# Reading a Binder Interface: Mutations Against a Bacterial Phosphatase Domain

The target is a phosphotyrosine protein phosphatase I domain-containing protein from Bradymonadales, a family whose members remove phosphate from tyrosine side chains. Every structure and every verdict on binding here is computed, and nothing has been measured.

Target sequence: MSTMTNKSKTRRIVFVCSGNICRSPLAEAMAKPMLEERGIPAVVISAGTLGLQGRSAAANSVTVAGEVGIDLEGHRSQGVSIPLMRMADHIVVMAPRHEAELVGKDRGLTGKIVRLWEYLDEDLDHIPDPVGQDVETFRVMRDRVQEALERWIGKL

The binder is a 67-residue minibinder with three helices.

Starting binder sequence: MPDEDEIDEEMEEVFEELWDMLENGGSDPEEIAEFYERPSKRNGNYEFLFLLRKIFKDILRLKRKKQ

Modelled complex:
């Protein structure tokens, strides 16, 4: 009887960066097809610690996402909130300051934090923010996010 | 005027209901969409409704995959 019931719990994943315009929107959109391909049901959302609301993704993020078949045109930014963070199973951050801000609001979030840069072969201490830089810098950010997500999701 | 704790509690209750619907399969996603797609002014809760709309769209993505 129990074997006829799929007990896979839907994962609840929130990607967090500062603005929710460059890094976390791309991570959100990239993660969805990766999770689907691996048969991992997940609700995936992104948010920013700066509280920017309703803003489009950065033009260069839209460009570099489009190069790999991802459409970010519909993305609109939102701020983090305690209910969103508490509902998550995994909170994936791009830099130590994102973790510090979230844990500073609620120490109970500590066990949920995933530091995305730790899944890169590179010796980095964050995923650099490409804001204000050329499209090639955004491509580097995209490729890092893609590599880290493949490795992190592969271990779920 | 509701304070942030009351708004947060309402959000958490709605999330629990959404997750129960998602996991147990007892809810019609179109009924949920109809309720949350209505224009609503709830004491400065535009950010809450924005978030709910995002979560709901993603739940629909998952439900369509299962069909």
């Amino acid at each position: 009887m129990s074997t006829m019931t799929n007990k896979s719990k839907t994962r609840r994943i929130v990607f967090v960066c500062s603005g929710n315009i460059c890094r976390s929107p791309l991570a959100e959109a990239m993660a969805k097809p990766m999770l689907e391909e691996r048969g991992i049901p997940a609700v995936v959302i992104s948010a920013g610690t700066l509280g920017l609301q309703g803003r489009s993704a950065a033009a260069n993020s839209v460009t570099v996402a489009g190069e790999v078949g991802i459409d970010l045109e519909g993305h609109r930014s939102q701020g983090v909130s305690i209910p969103l963070m508490r509902m998550a199973d995994h909170i994936v951050v791009m830099a130590p300051r994102h973790e510090a801000e979230l844990v500073g609001k609620d120490r109970g979030l500590t066990g949920k934090i995933v530091r995305l840069w730790e899944y890169l072969d590179e010796d980095l201490d964050h995923i650099p923010d490409p804001v204000g830089q050329d499209v090639e810098t955004f491509r580097v950010m995209r490729d890092r996010v893609q590599e880290a997500l493949e490795r992190w999701i592969g271990k779920l | 005027m509701p304070d942030e704790d009351e708004i947060d509690e309402e959000m958490e209750e709605v999330f629990e209901e959404l997750w129960d619907m998602l996991e147990n399969g007892g809810s019609d996603p179109e009924e949920i969409a109809e309720f949350y797609e209505r224009p609503s002014k709830r004491n400065g809760n535009y950010e809450f409704l924005f978030l709910l709309r995002k979560i709901f769209k993603d739940i629909l993505r998952l439900k369509r995959k299962k069909q």

The target site combines an oily patch (Ala42, Val43, Ile45, Pro83, Leu84, Met87) with charged residues (Lys9, Arg12, Lys32, Glu36, Arg86). Binder helices 1 and 3 cover it. In helix 1, Phe15 and Trp19 lie on the oily patch while Glu12 pairs with target Arg86. In helix 3, Asp58 pairs with target Lys32 and Arg61 with target Glu36. "The reference" means the best design so far, beginning with this one.

## L51I/I59Q/L62E

Claim: the L51I/I59Q/L62E variant and the reference bind the target about equally. True or false?

Prediction: False; the variant binds far worse, and the reference stays. All three positions are in helix 3. Leu51 packs against target Leu84, Leu62 against target Ala42 and Val43, and Ile59 only grazes Val43. The variant has no reliable modelled placement, so its new contacts can't be read. A likely factor is Glu62, which puts charge where an oily side chain sat.

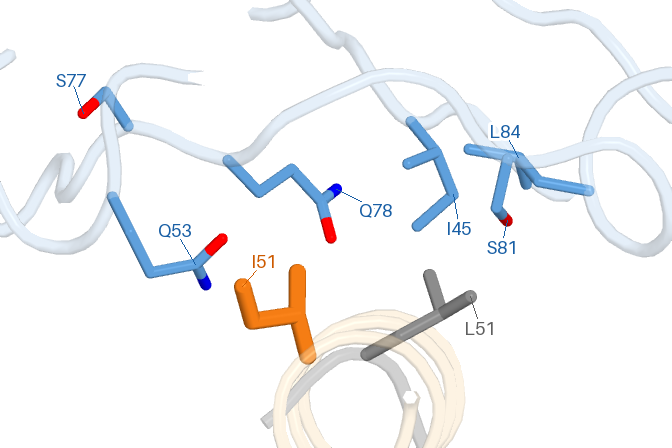
L51I near target Leu84, Ile45 and Gln53, with the variant laid onto the earlier design's pose; the old side chain is gray, the new one orange and the target's residues blue. Dashes in these pictures mark polar contacts in a single prediction; the discussion ignores those that don't recur across predictions.

## E47P/F48Y

Kindly say what you would expect E47P/F48Y to do to the strength of binding, if anything.

Prediction: Probably weaken it, by a large margin; the reference stays. Both residues are in helix 3. Glu47 packs on target Gln53, while Phe48 has no lasting contact with the target. The model finds no dependable pose for the variant. Proline fits poorly within most helices, so Pro47 may disturb this one, though the two mutations are not separated.

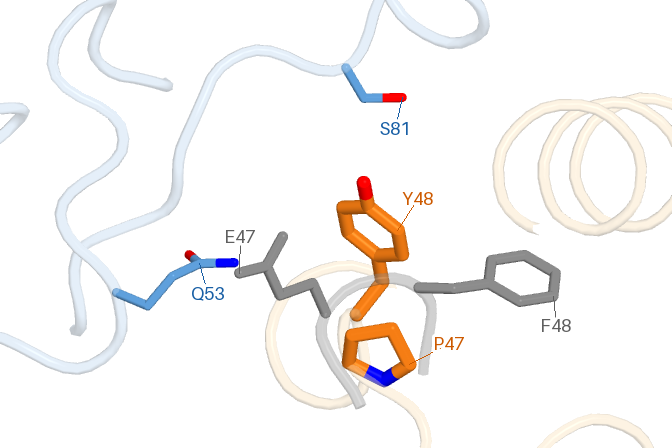
F48Y and E47P, with target Gln53 and Ser81.

## E12D/L62D/K65E

Is the E12D/L62D/K65E variant better, worse, or the same as the reference for binding the target?

Prediction: Far worse; the reference stays. In helix 1, Glu12 packs on target Pro83 and forms a salt bridge with target Arg86. In helix 3, Leu62 covers Ala42 and Val43, and Lys65 lies against target Glu36. The variant's pose is too uncertain to show what replaces these contacts. Glu65 probably repels Glu36, but the blame can't be divided among the three.

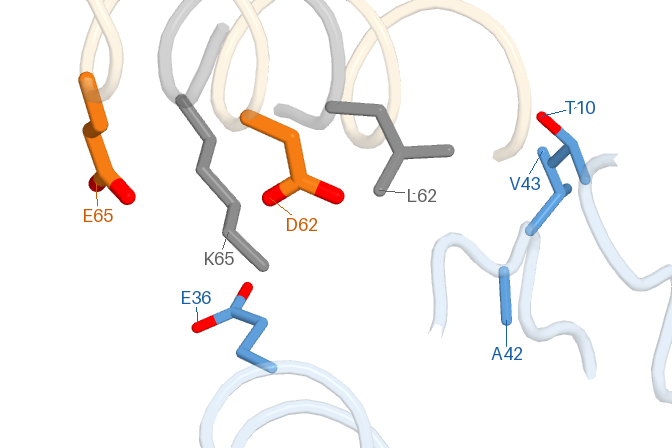
L62D and K65E near target Glu36, Ala42 and Val43, with the variant laid onto the earlier design's pose.

## I55V/L62Q

Would I55V/L62Q make the binder better?

Prediction: Probably not; it looks far worse, and the reference stays. Both residues belong to the oily side of helix 3, where Ile55 packs on target Ile45 and Leu62 on target Ala42 and Val43. No trustworthy pose emerges for the variant. Val55 is still oily, only smaller, so polar Gln62 seems the likelier problem, though the pair leaves this open.

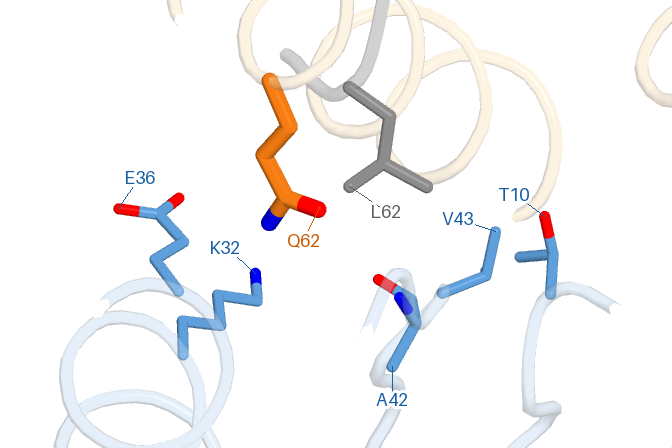
L62Q near target Ala42, Val43 and Lys32, with the variant laid onto the earlier design's pose.

## F15Y/L22V

If we introduce F15Y/L22V, should we expect the binder to improve?

Prediction: No, expect a steep decline; the reference stays. In helix 1, Phe15 packs on target Pro83 and Met87, and Leu22 on target Thr10. Tyr15 adds a hydroxyl and Val22 is smaller than leucine. The variant's placement is unresolved, so the contacts don't say which change matters.

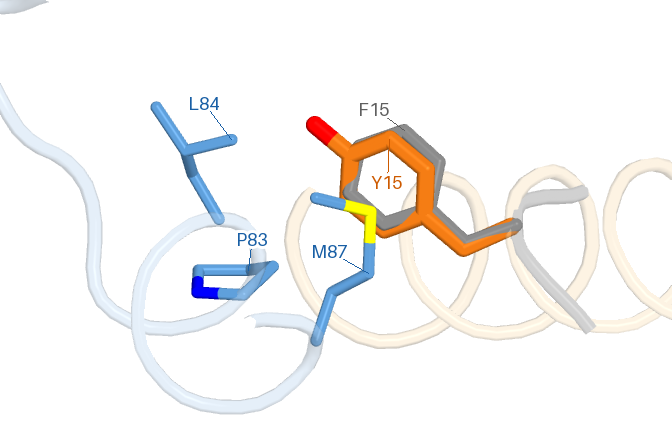
F15Y, with target Pro83, Leu84 and Met87.

## L51F/K54F

Claim: the L51F/K54F variant and the reference bind the target about equally. True or false?

Prediction: False; the variant binds far worse, and the reference stays. On helix 3, Leu51 packs on target Leu84, while Lys54 only brushes a group of residues including Ile45 and Arg76. The model can't place the variant with confidence. Two added aromatic rings may crowd this surface, but that is a guess about the pair.

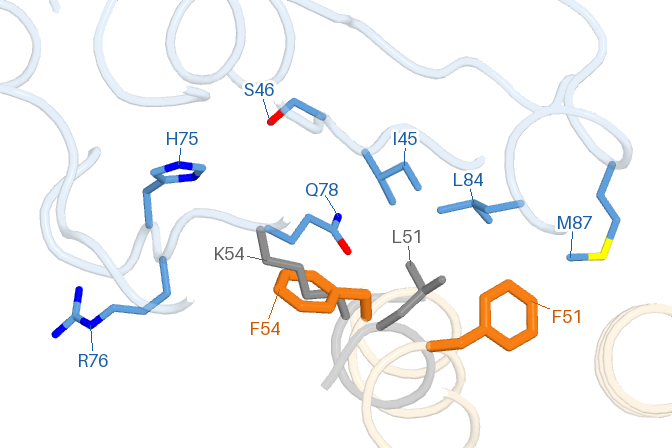
K54F and L51F, with target Ile45, Arg76 and Leu84 among the residues drawn.

## E12G/F50W

What would you expect E12G/F50W to do to the strength of binding, if anything?

Prediction: Probably weaken it; the reference stays. In helix 1, Glu12 packs on target Pro83 and pairs with target Arg86; Gly12 merely grazes Pro83. In helix 3, Phe50 packs on target Arg76 and Gln78, and Trp50 keeps only Arg76. Elsewhere, Glu23 loses its hydrogen bonds with target Thr10, while Leu51 gains Ile45. Glycine has no side chain to answer Arg86, a plausible part of the loss.

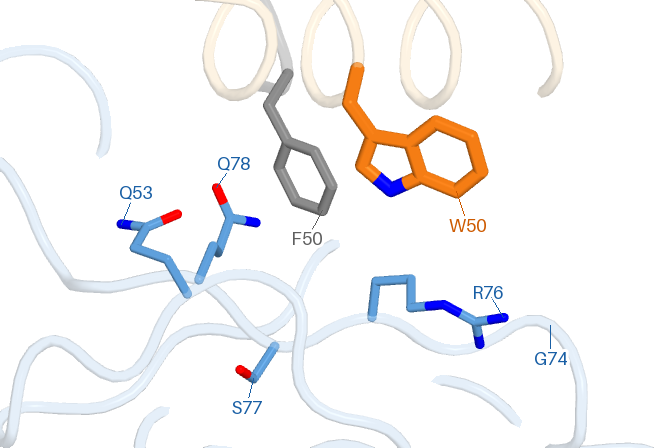
F50W, with target Arg76, Ser77 and Gln78 among the residues drawn.

## W19Y/F50Y

Can you say whether the W19Y/F50Y variant is better, worse, or the same as the reference for binding the target?

Prediction: Far worse; the reference stays. Trp19, in helix 1, packs on target Arg12, Val43 and Met87; Phe50, in helix 3, packs on target Arg76 and Gln78. The variant yields no settled pose. Both replacements keep a ring but carry a hydroxyl, which may sit badly against these surfaces.

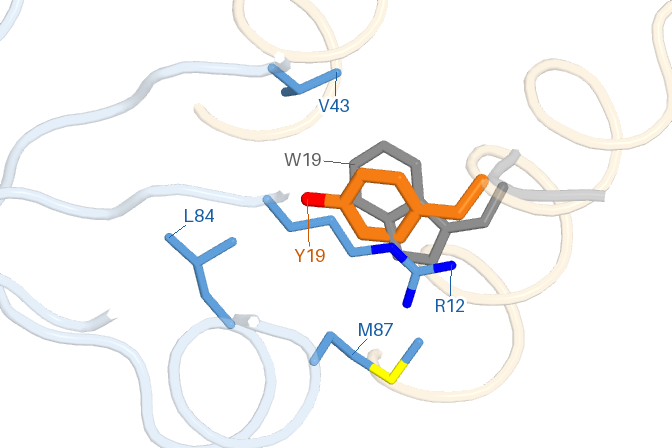
W19Y, with target Arg12, Val43, Leu84 and Met87.

## E16K/P39V

Would E16K/P39V make the binder better?

Prediction: Probably, yes; this variant becomes the reference, and both mutations are carried forward. Residue 16 is in helix 1 and residue 39 in helix 2, and neither has a steady target contact before or after. Nearby, Leu62 trades target Val43 for Pro41, and Glu23 loses one of its two hydrogen bonds with Thr10. These contacts don't explain the gain.

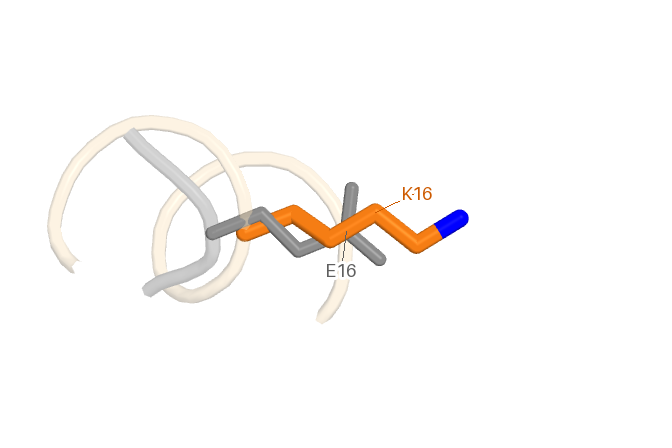
E16K, with no target residue close enough to be drawn.

## E10Y/W19F/D58E

If we introduce E10Y/W19F/D58E, should we expect the binder to improve?

Prediction: No, expect no meaningful change; the reference stays. In helix 1, residue 10 touches nothing steadily in either form, and Phe19 keeps all of Trp19's partners: target Arg12, Val43 and Met87. In helix 3, Glu58 keeps Asp58's salt bridge with target Lys32 and its hydrogen bond to the backbone of Val44, and also packs on Val44. The ring at 19 and the negative charge at 58 both survive, which may be why little shifts.

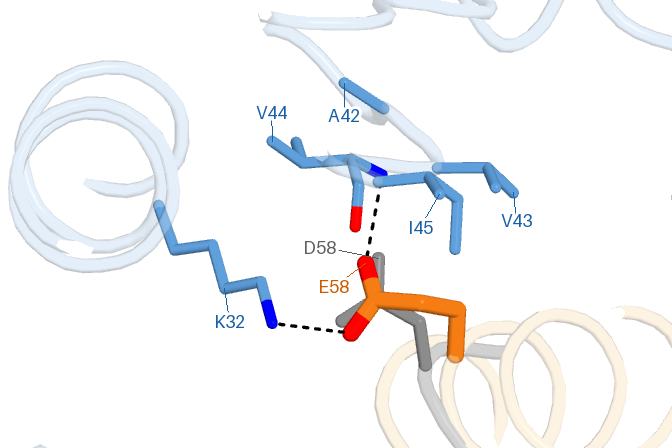
D58E, with target Lys32, Val43 and Val44 among the residues drawn.

## W19F/E23D/L62V

Claim: the W19F/E23D/L62V variant and the reference bind the target about equally. True or false?

Prediction: False; the variant binds better. It becomes the reference, and all three mutations are carried forward. In helix 1, Phe19 keeps target Arg12 and Val43 but not Met87. Asp23 still packs on target Lys9 and bonds to Thr10's backbone, and adds a second hydrogen bond with Thr10. In helix 3, Val62 holds target Pro41 and swaps Ala42 for Val43. Each swap preserves character (aromatic, acidic, oily), but the gain belongs to the set.

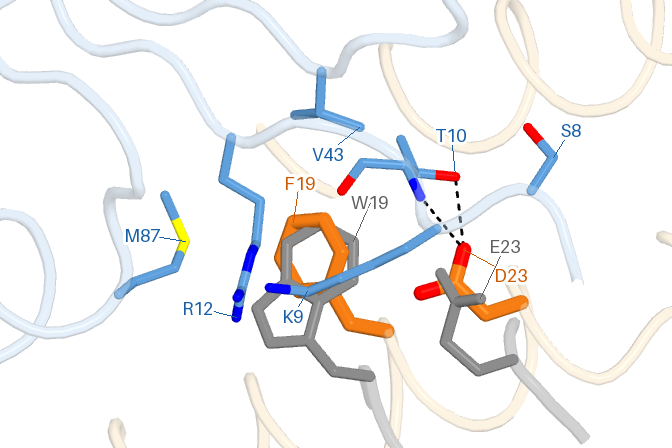
W19F and E23D, with target Lys9, Thr10, Arg12 and Val43 among the residues drawn.

## F15L/D23Q/F50L

What would you expect F15L/D23Q/F50L to do to the strength of binding, if anything?

Prediction: Probably weaken it greatly; the reference stays. In helix 1, Phe15 packs on target Pro83 and Leu84, while Asp23 packs on Lys9 and hydrogen-bonds with Thr10. In helix 3, Phe50 covers target Arg76 and Gln78. The variant has no firm pose to compare. Gln23 gives up the negative charge beside Lys9, one possible cost among three changes.

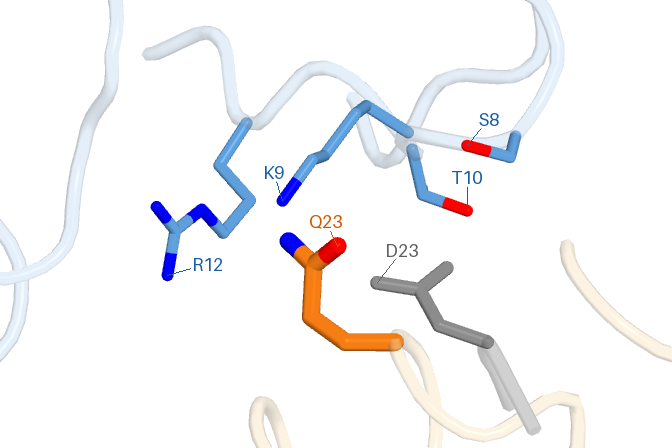
D23Q, with target Ser8, Lys9, Thr10 and Arg12.

## F15W/F19L/I55F

Is the F15W/F19L/I55F variant better, worse, or the same as the reference for binding the target?

Prediction: Far worse; the reference stays. In helix 1, Phe15 meets target Pro83 and Leu84, and Phe19 meets Arg12 and Val43. Ile55, in helix 3, packs on target Ile45. The variant's pose is not reliable enough to read. Leu19 has no aromatic ring to set against Arg12, which may contribute.

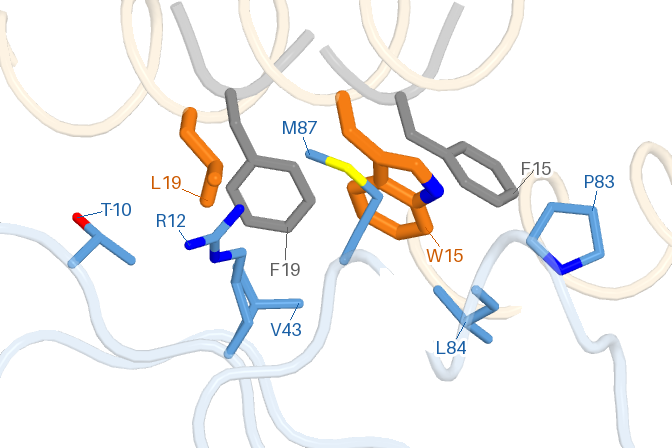
F15W and F19L, with target Arg12, Val43, Pro83 and Met87 among the residues drawn.

## E12V/K66Q

Would E12V/K66Q make the binder better?

Prediction: Probably not; it looks far worse, and the reference stays. Val12, in helix 1, still packs on target Pro83 and adds Met87, but the salt bridge with Arg86 is gone. Gln66, in helix 3, loses Lys66's packing on target Pro41. The whole pose shifts: Met11 and Phe15 leave Pro83, and Leu22 leaves Thr10. An oily valine can't pair with Arg86, a likely part of the cost.

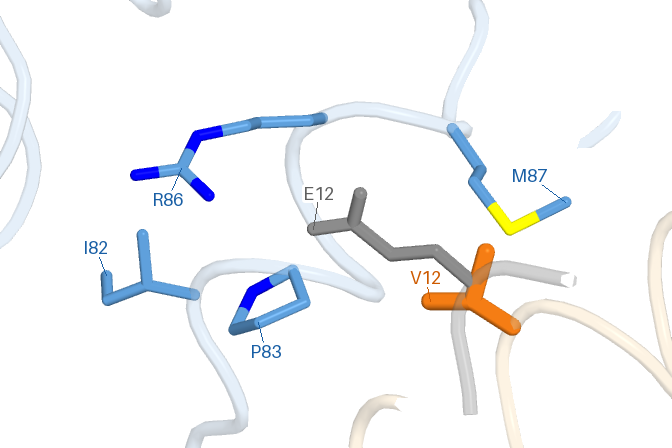
E12V, with target Ile82, Pro83, Arg86 and Met87.

## F48Y/D58E

If we introduce F48Y/D58E, should we expect the binder to improve?

Prediction: Yes, improvement expected; this variant becomes the reference, and both mutations are carried forward. Both are in helix 3. Residue 48 has no steady target contact in either form. Glu58 keeps the salt bridge with target Lys32, the packing on Val43 and the hydrogen bond to Val44's backbone, and adds packing on Val44. Glutamate's extra length may help, but D58E came out even in other company, so the credit stays shared.

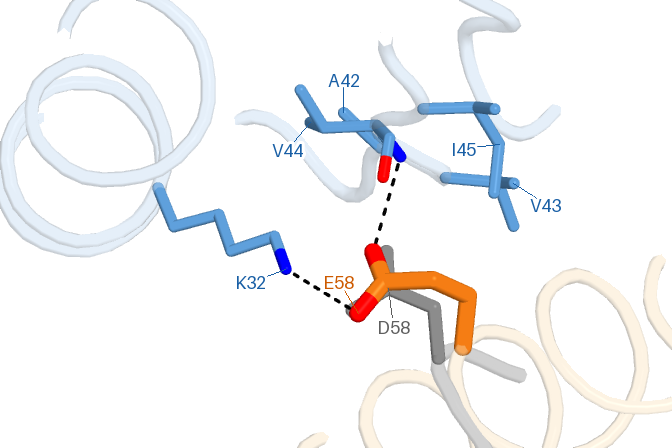
D58E, with target Lys32, Val43, Val44 and Ile45 among the residues drawn.

## G25P/N43L/E47P

Claim: the G25P/N43L/E47P variant and the reference bind the target about equally. True or false?

Prediction: False; the variant binds worse, and the reference stays. Residues 25 and 43 are in loops and have no steady target contact before or after. Glu47, in helix 3, only grazes target Gln53, and Pro47 loses even that. Tyr46 also lets go of Gln53, and Glu12 moves its packing from Pro83 to Arg86. Proline at 47 may again strain the helix, though three mutations arrive together.

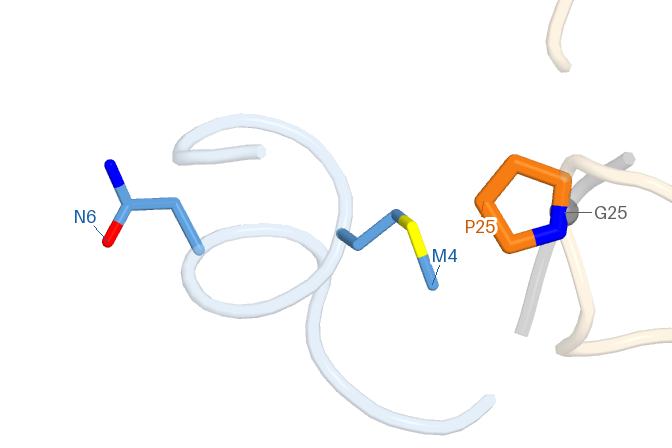
G25P, with target Met4 and Asn6.

## F15S/K66A

What would you expect F15S/K66A to do to the strength of binding, if anything?

Prediction: Probably nothing; the reference stays. In helix 1, Phe15 packs on target Pro83 and Met87, while Ser15 only skims Met87. In helix 3, Lys66 hydrogen-bonds with target Thr10 and packs on Pro41, and Ala66 does neither. Contacts disappear without a predicted cost, and the contacts alone don't explain why.

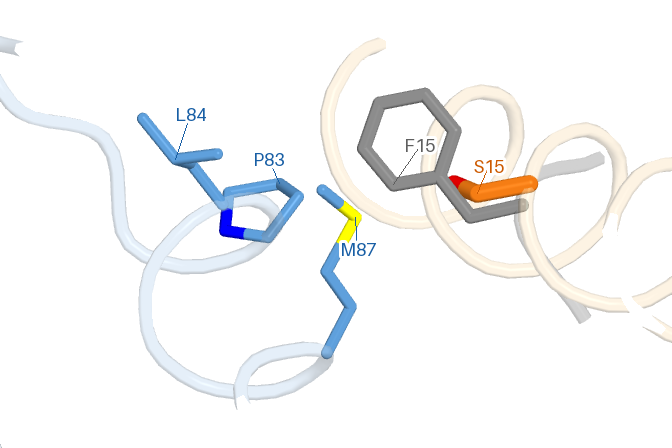
F15S, with target Pro83, Leu84 and Met87.

## The best design

The best design is the F48Y/D58E variant, which also carries E16K, P39V, W19F, E23D and L62V. It is predicted to bind far better than the starting design, with a confident modelled interface.

Best binder sequence: MPDEDEIDEEMEEVFKELFDMLDNGGSDPEEIAEFYERVSKRNGNYEYLFLLRKIFKEILRVKRKKQ

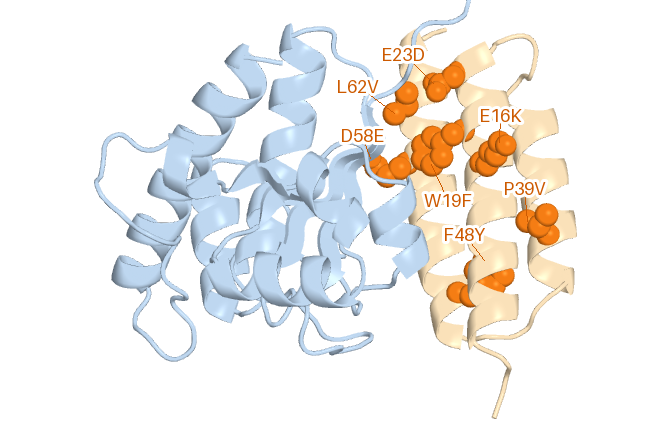
The whole final complex, with the target pale blue, the binder pale orange and the side chains that differ from the start shown as orange spheres.

## What this target wants from a binder

The predictions favor two helices that match oil with oil and charge with opposite charge. Most mutations came in groups, so these lessons are tendencies.

On helix 1, position 12 favors glutamate facing target Arg86; aspartate, glycine and valine all appear in losing variants. Position 19 favors phenylalanine against Arg12, Val43 and Met87, while tyrosine and leucine fare badly in company. Position 23 favors an acid near Lys9 and Thr10. Position 15 is a puzzle: tyrosine, leucine and tryptophan sit in losing variants, yet serine, paired with K66A, costs nothing.

On helix 3, position 62 favors an oily side chain, valine or leucine, beside Ala42 and Val43; acids and glutamine are best avoided. Position 58 wants an acid for Lys32, and position 65 a lysine near Glu36. Phe50, Leu51 and Ile55 are best kept, since every variant that changes them declines. Arg61, which pairs with Glu36, was never changed. Proline at 47 is best avoided.

Finally, contacts are an incomplete guide: E16K/P39V improves the prediction without either residue steadily touching the target.